A proline in a loop between two helical stretches sits amid the binding site on this target, an HNH endonuclease signature motif containing protein from Bacteroides. The binder is a nanobody, numbered sequentially along its chain. All structures and outcomes here are computed predictions, plausible but untested by experiment.

Target sequence: MPFINKLPKKARKYTNDEKRKARQKIYNSSKWKQLRIAKLQQQPLCEECLKSDKITSAEHVHHSKSFMRANSEIELLDLAYNYSNLMSLCAECHNRLHREMKQKK

Starting nanobody: EVQLLESGGGLVQPGGSLRLSCAASGFTFSSYYMSWVRQAPGKGPEWVSGIQADSGNTYYARSVKGRFTISRDNSKNTLYLQMNSLRAEDTAVYYCARHSSGVKGSTLEELYDYRGQGTLVTVSS

Computed backbone of the complex, before any changes:
Amino acid sequence: MPFINKLPKKARKYTNDEKRKARQKIYNSSKWKQLRIAKLQQQPLCEECLKSDKITSAEHVHHSKSFMRANSEIELLDLAYNYSNLMSLCAECHNRLHREMKQKK
Amino acid sequence: EVQLLESGGGLVQPGGSLRLSCAASGFTFSSYYMSWVRQAPGKGPEWVSGIQADSGNTYYARSVKGRFTISRDNSKNTLYLQMNSLRAEDTAVYYCARHSSGVKGSTLEELYDYRGQGTLVTVSS
């Protein structure tokens, strides 16, 4: 069964419920769990605190570019699982950056 | 018997350059996040730069960003700091420091379990 790949059409906008389910699927995957462990082993310090010359242990791995704003499944997976899109953060910076991202367009 | 041995310090004029080296032994160097820490006379220790275990990302204090470059050669178990455009305020004893595995904290003493004896850098006319 050969497929003729079609050019991408207008991107389908995710609903809030679909975004929540997609995020849960990513964060529950074994691929994500392995990437999180690898990132924290490589960078155990909060990268946001380092910008202010503060040294604090990281506890979370954060996506620098949100995969929830992807316009295709290929882009979604690339943003979600791309090691270069990961940032090690302490709990305080993680919570603050999440609040700031939700407030910004 | 973790050992960290810094070298390459010395006296240099403002605007000059030095390259520091740190020879590591007694542990799996390639598995550890490593940093340079400095201590100026009469002051507390100050984090300068850090580098991921796989030589991936590098990080710098604002006071040295753009002038200093951290690097590592995991095949030689060696950490480096290339210091350019040196200033009088860079005068300090420089230490190579290993991040503690699995330790939480926010101070250099809590986050690093070993450092060497240091190498003195003096920047003076």
């Amino acid at each position: 069964m050969p497929f003729i790949n079609k050019l991408p059409k207008k991107a389908r906008k995710y609903t809030n419920d679909e975004k929540r389910k997609a995020r849960q699927k990513i964060y529950n995957s074994s691929k994500w769990k392995q990437l999180r462990i690898a990132k924290l082993q490589q960078q155990p310090l909060c990268e946001e605190c380092l910008k202010s010359d503060k040294i604090t242990s990281a506890e979370h791995v954060h996506h620098s570019k949100s995969f929830m704003r992807a316009n295709s499944e290929i882009e979604l997976l690339d943003l979600a699982y791309n090691y270069s899109n990961l940032m090690s953060l302490c709990a305080e910076c993680h919570n603050r950056l999440h609040r700031e991202m939700k407030q910004k367009k | 018997e973790v050992q960290l041995l810094e070298s390459g310090g010395g006296l240099v004029q403002p605007g000059g350059s030095l390259r520091l080296s740190c020879a590591a032994s007694g542990f799996t160097f390639s598995s550890y996040y490593m940093s340079w820490v400095r201590q100026a006379p009469g002051k507390g220790p100050e984090w300068v730069s850090g580098i991921q275990a796989d030589s991936g990302n590098t990080y710098y204090a604002r006071s040295v960003k753009g002038r200093f470059t951290i690097s590592r050669d995991n095949s030689k178990n060696t950490l480096y700091l290339q210091m350019n455009s040196l200033r009088a305020e860079d005068t300090a004893v420089y230490y190579c420091a290993r991040h503690s595995s699995g330790v939480k904290g926010s101070t250099l003493e809590e986050l690093y379990d070993y450092r060497g004896q240091g190498t003195l850098v003096t920047v003076s006319s």

Problem 1. Binder S101, in CDR3, has no steady contact with the target. Is binding impaired by S101->A?

Solution. Not at all; it is predicted to be enhanced. Alanine rests against target L40, probably a better neighbour for a methyl group than for a hydroxyl. The substitution is kept.

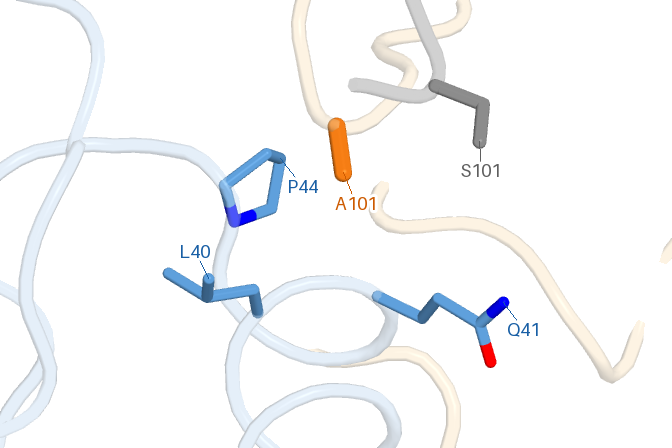
S101->A near target L40, Q41 and P44, with the old side chain gray, the new one orange and target residues blue. The close-ups each come from a single predicted structure, whose polar contacts are dashed; some don't hold up in repeat predictions, and the text doesn't count them.

Problem 2. In CDR3, the backbone of binder V103 hydrogen-bonds to target S57. State how V103->L alters the interaction.

Solution. The modelled interaction is essentially unaltered. Leucine makes the same backbone bond, which presumably depends little on the side chain. Valine stays.

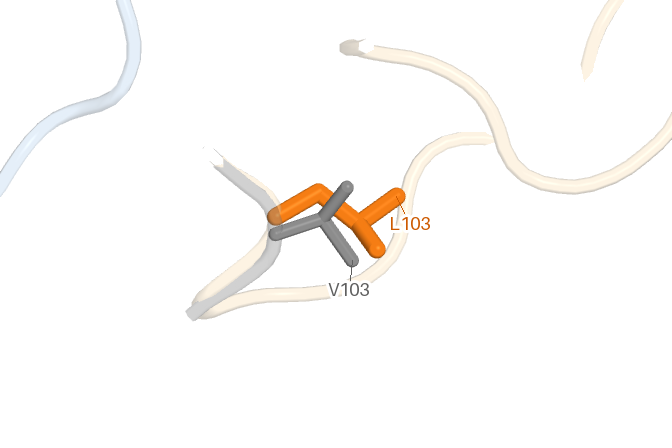
V103->L, with no target residue near enough to draw.

Problem 3. Binder Q52, in CDR2, lies against target Q43. Is Q52->E an upgrade?

Solution. Yes, a predicted upgrade, and it is carried forward. Glutamate forms a salt bridge with target K39, hydrogen-bonds to Y83 and touches Q42 and Q43. These gains apparently outweigh the nearby negative charge of target E47.

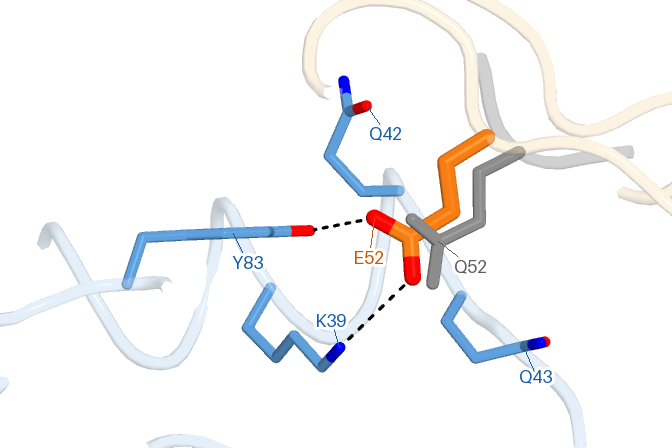
Q52->E with target K39, Q42, Q43 and Y83.

Problem 4. Binder H99, in CDR3, grazes target P44 and L45. Say plainly whether H99->D helps or harms binding.

Solution. It harms predicted binding badly and is dropped. No reliable pose emerges, but a carboxylate would likely be costly to bury beside these nonpolar residues.

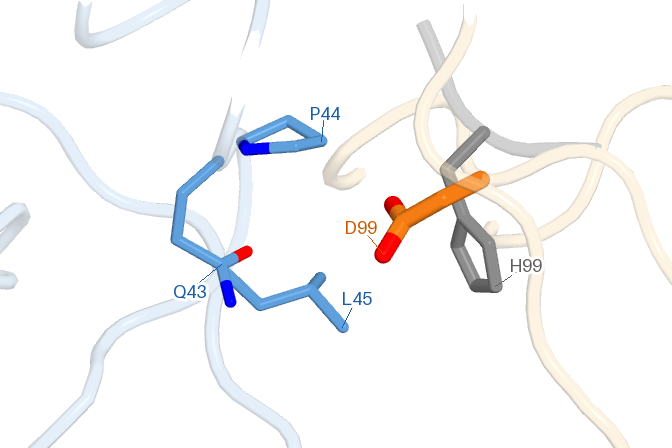
H99->D overlaid on the earlier pose, with target Q43, P44 and L45.

Problem 5. In the binder's CDR3, H99 brushes target P44 and L45, A101 now meets target Q41, and L111 touches target I55 and T56. Could H99->F, A101->S and L111->Y give a tighter hold?

Solution. No, a far looser hold is predicted, and none is kept. Tyrosine may crowd the space leucine fills, but without a dependable pose or separate trials, the cause is unresolved.

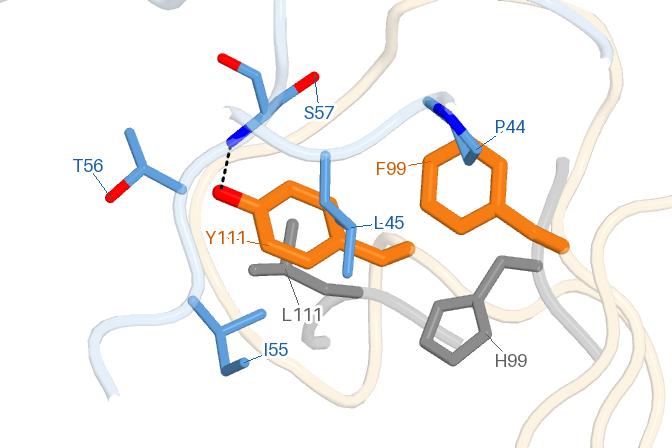
L111->Y and H99->F with target P44, L45, I55, T56 and S57.

Problem 6. Binder Y33, in CDR1, covers target Q42 through L45; binder E52 pairs with target K39; and S100, in CDR3, skims target P44. Is there any binding benefit from Y33->W, E52->Q and S100->A?

Solution. None. The set is a large predicted liability and is discarded. The binder cannot be placed with confidence; the lost charge and the bulkier ring are both plausible causes.

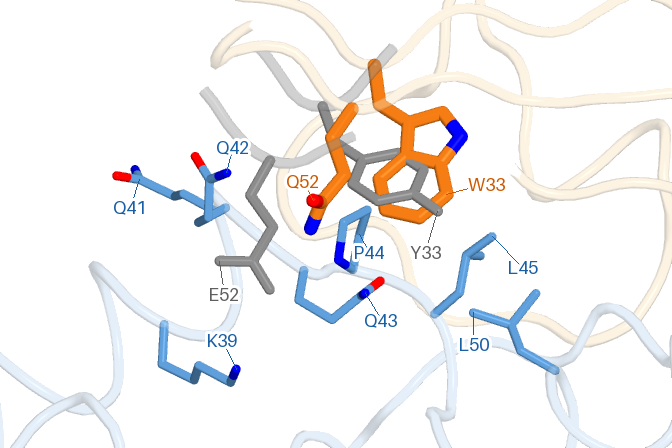
Y33->W and E52->Q with target K39 and Q41 through L45.

Problem 7. The ring of binder Y33 lies across target Q42, Q43, P44 and L45. Is binding impaired by Y33->S?

Solution. Yes, severely, in the prediction, which yields no trustworthy pose. Serine is probably too small to cover the surface around the proline. Tyrosine stays.

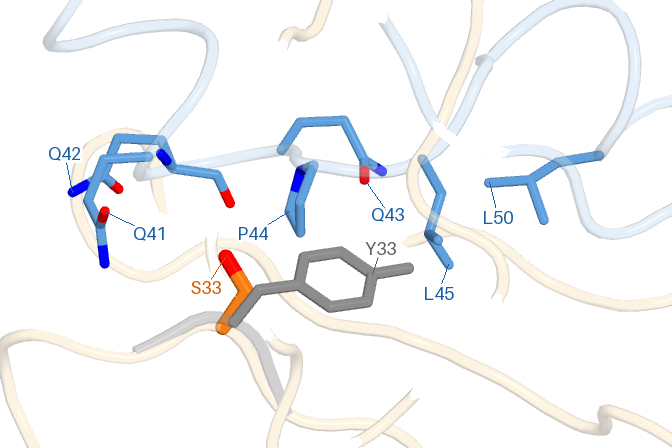
Y33->S overlaid on the earlier pose, with target Q41 through L45 and L50.

Problem 8. Binder E52 pairs with target K39, D54 in CDR2 hydrogen-bonds to target Q42, and binder V103 bonds to target S57. State how E52->Q, D54->G and V103->L alter the interaction.

Solution. The computed interaction is diminished, so the set is dropped. Glutamine loses the links to target K39 and Y83, and glycine hardly reaches target Q42. These losses are the likelier causes, since V103->L alone is neutral in trial 2.

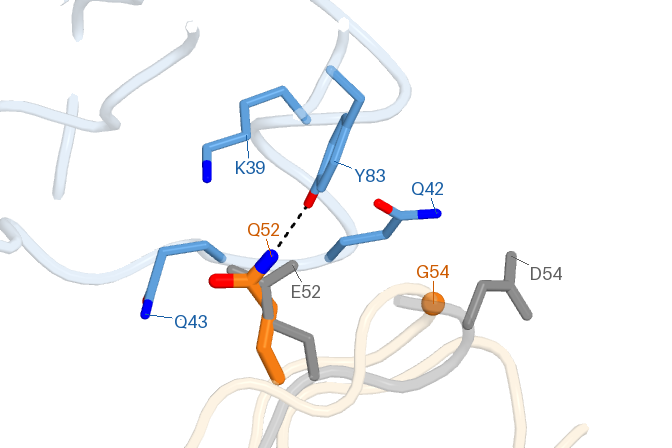
E52->Q and D54->G with target K39, Q42, Q43 and Y83.

Problem 9. Binder Y59, in CDR2, rests on target Q43, E47 and L50. Is Y59->K an upgrade?

Solution. No, more of a predicted sidegrade, and it is not adopted. Lysine still touches target E47 and L50, and its new salt bridge with E47 may just offset the lost ring contact with Q43.

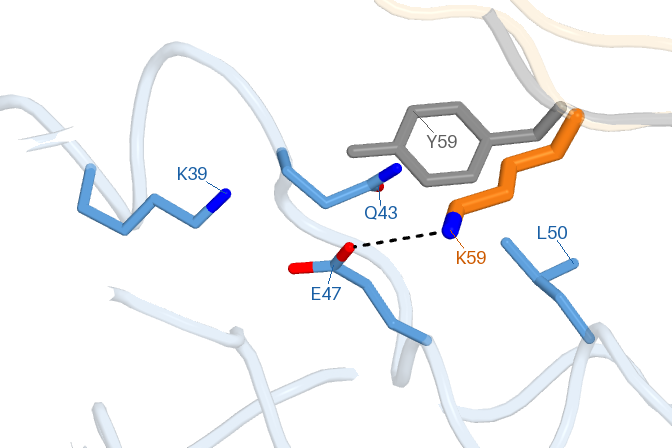
Y59->K with target K39, Q43, E47 and L50.

Problem 10. Binder D54 bonds to target Q42, binder Y59 touches target Q43, E47 and L50, and binder H99 grazes target P44 and L45. Say plainly whether D54->T, Y59->F and H99->Y help or harm.

Solution. Together they help predicted binding, and all join the best design so far. Threonine retains the bonds to target Q42, phenylalanine keeps the old ring's neighbours, and tyrosine settles onto target P44 and L45. Binder S55 and G105 gain backbone bonds to target Q42 and S57, respectively. Fuller coverage of the proline may contribute, but no single substitution can be credited.

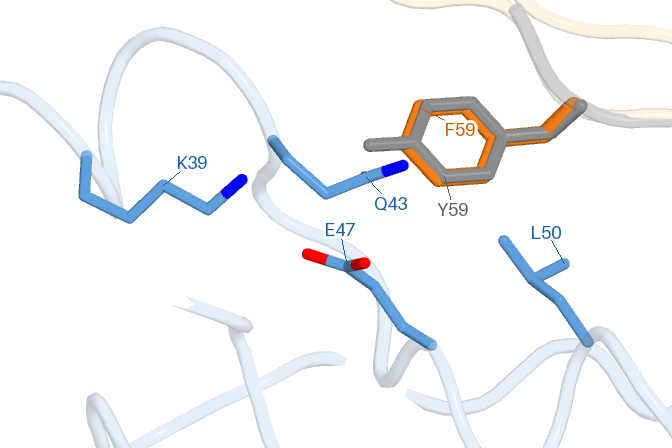
Y59->F with target K39, Q43, E47 and L50.

Problem 11. Binder Y33 now hydrogen-bonds to target Q43, binder E52 pairs with target K39, and the backbone of A53, in CDR2, bonds to target Q42. Could Y33->F, E52->Q and A53->S tighten the hold?

Solution. No, the modelled hold is much looser, and the set is rejected. Phenylalanine preserves the packing without the hydrogen bond, the salt bridge disappears, and CDR2 loses backbone bonds to target Q42. Any of these losses could contribute.

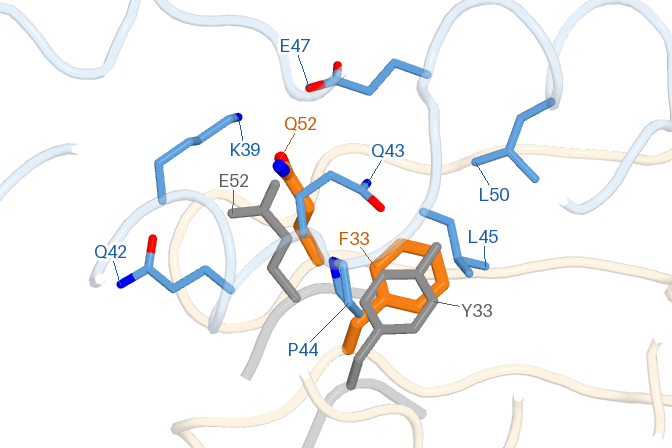
Y33->F and E52->Q with target K39, Q42, Q43, P44 and L45.

Problem 12. Binder E52 engages target K39, Q42, Q43 and Y83. Is there any binding benefit from E52->D?

Solution. None. It is a major predicted liability and is not kept. Aspartate touches only target Q42; despite having the same charge, it seems too short to reach target K39 and Y83.

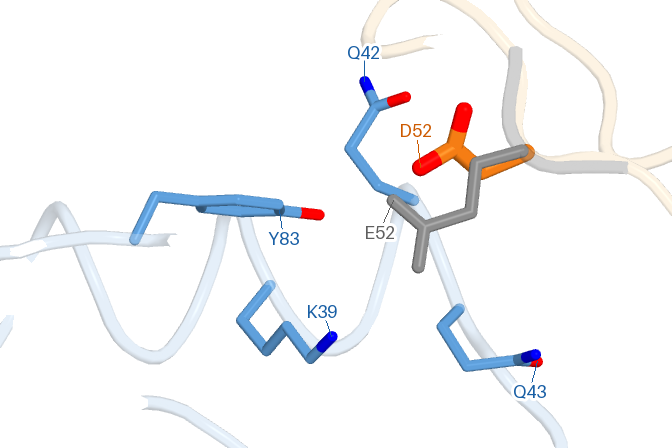
E52->D with target K39, Q42, Q43 and Y83.

Problem 13. Binder E52 pairs with target K39 while lying near the like-charged target E47. Is binding impaired by E52->Q alone?

Solution. Yes, it is predicted to be greatly impaired, with no reliable pose. Glutamine has the length but lacks the charge, so this and trial 12 suggest both matter. Glutamate stays.

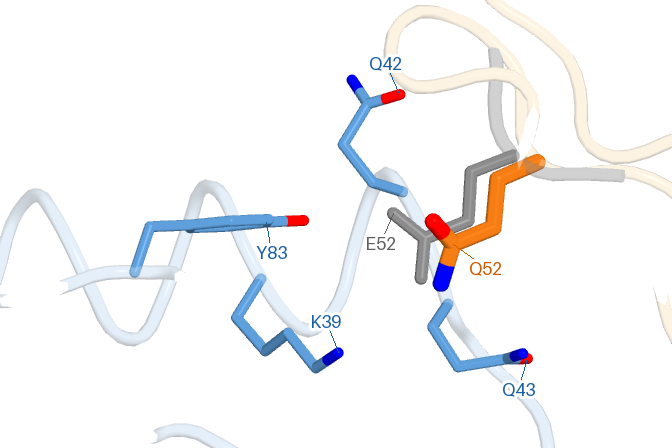
E52->Q with target K39, Q42, Q43 and Y83.

Problem 14. In the binder's CDR2, A53 and S55 make backbone bonds to target Q42, and S55 also touches target Y83. S106, in CDR3, brushes target I55 and T56. State how A53->N, S55->W and S106->T alter the interaction.

Solution. They leave its predicted strength about the same and are not adopted. Asparagine bonds to the backbone of target Q41, tryptophan spreads over target L35, A38, K39, Q42 and Y83, and threonine meets target T56. Binder E52 loses its bond to target Y83, perhaps cancelling the gains.

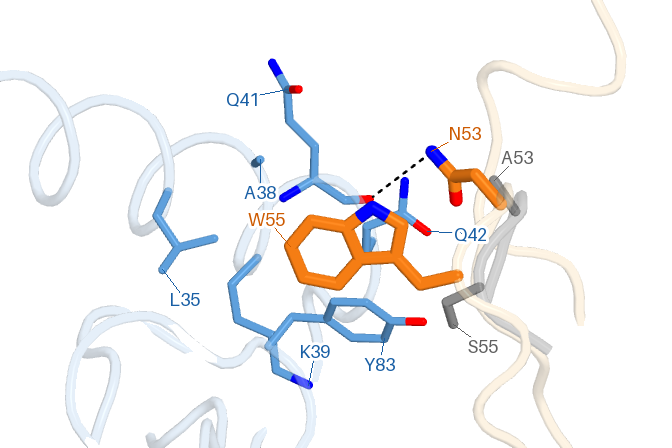
S55->W and A53->N with target L35, A38, K39, Q41, Q42 and Y83.

Problem 15. Binder G105, in CDR3, bonds backbone to backbone with target S57. Is G105->Y an upgrade?

Solution. No, it is modelled as a sidegrade, so glycine stays. Tyrosine preserves that pairing and reaches target L45, but binder K104 loses its salt bridge with target E59, possibly an even trade.

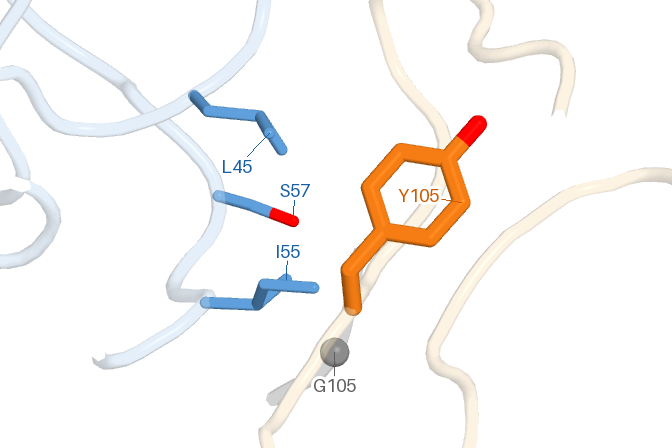
G105->Y with target L45, I55 and S57.

Problem 16. Binder G105 holds target S57 through backbone hydrogen bonds. Say plainly whether G105->Q helps or harms.

Solution. It harms predicted binding and is dropped. Glutamine bonds to the backbone of target I55 and touches T56, giving up S57. Because the larger tyrosine is tolerated, the lost pairing is a likelier cause than bulk.

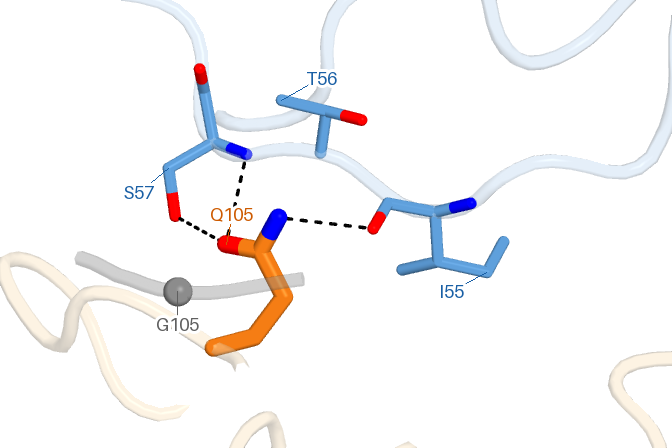
G105->Q with target I55, T56 and S57.

The best design overall comes from trial 10 and carries Q52->E, D54->T, Y59->F, H99->Y and S101->A. It is predicted to bind far better than the start, with a confidently modelled interface.

Final nanobody: EVQLLESGGGLVQPGGSLRLSCAASGFTFSSYYMSWVRQAPGKGPEWVSGIEATSGNTFYARSVKGRFTISRDNSKNTLYLQMNSLRAEDTAVYYCARYSAGVKGSTLEELYDYRGQGTLVTVSS

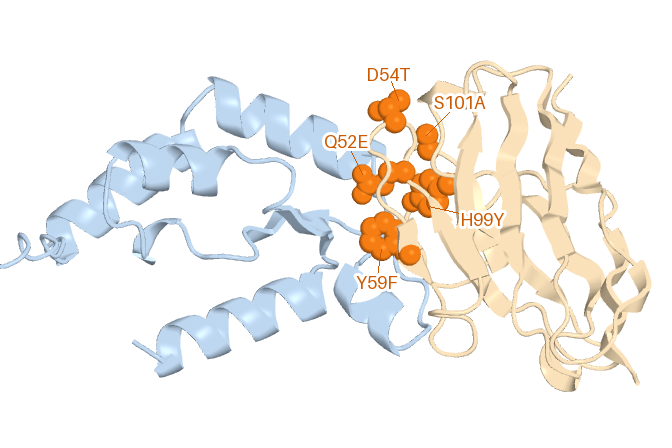
The final complex, with the target pale blue, the binder pale orange and side chains that differ from the start as orange spheres.

Against this target, the predictions favor glutamate at binder position 52, with the charge and reach to engage target K39 and Y83. They favor tyrosines at binder 33 and 99 over target P44 and L45, although the gain with Y99 is shared with T54 and F59, and alanine over serine at binder 101. Binder 59 accepts an aromatic ring or lysine beside target E47 and L50.

Backbone bonds anchor CDR2 to target Q42 and binder 105 to target S57. Around them, the binder's nonpolar W47 and L111 cover target I55, while its R62 and K104 pair with target D53 and E59, though none of these is varied alone.

The predictions argue against shortening or neutralizing binder E52, and against serine at binder 33, aspartate at 99 or glutamine at 105. Added bulk brings no predicted gain where its new contacts come at the expense of existing bonds.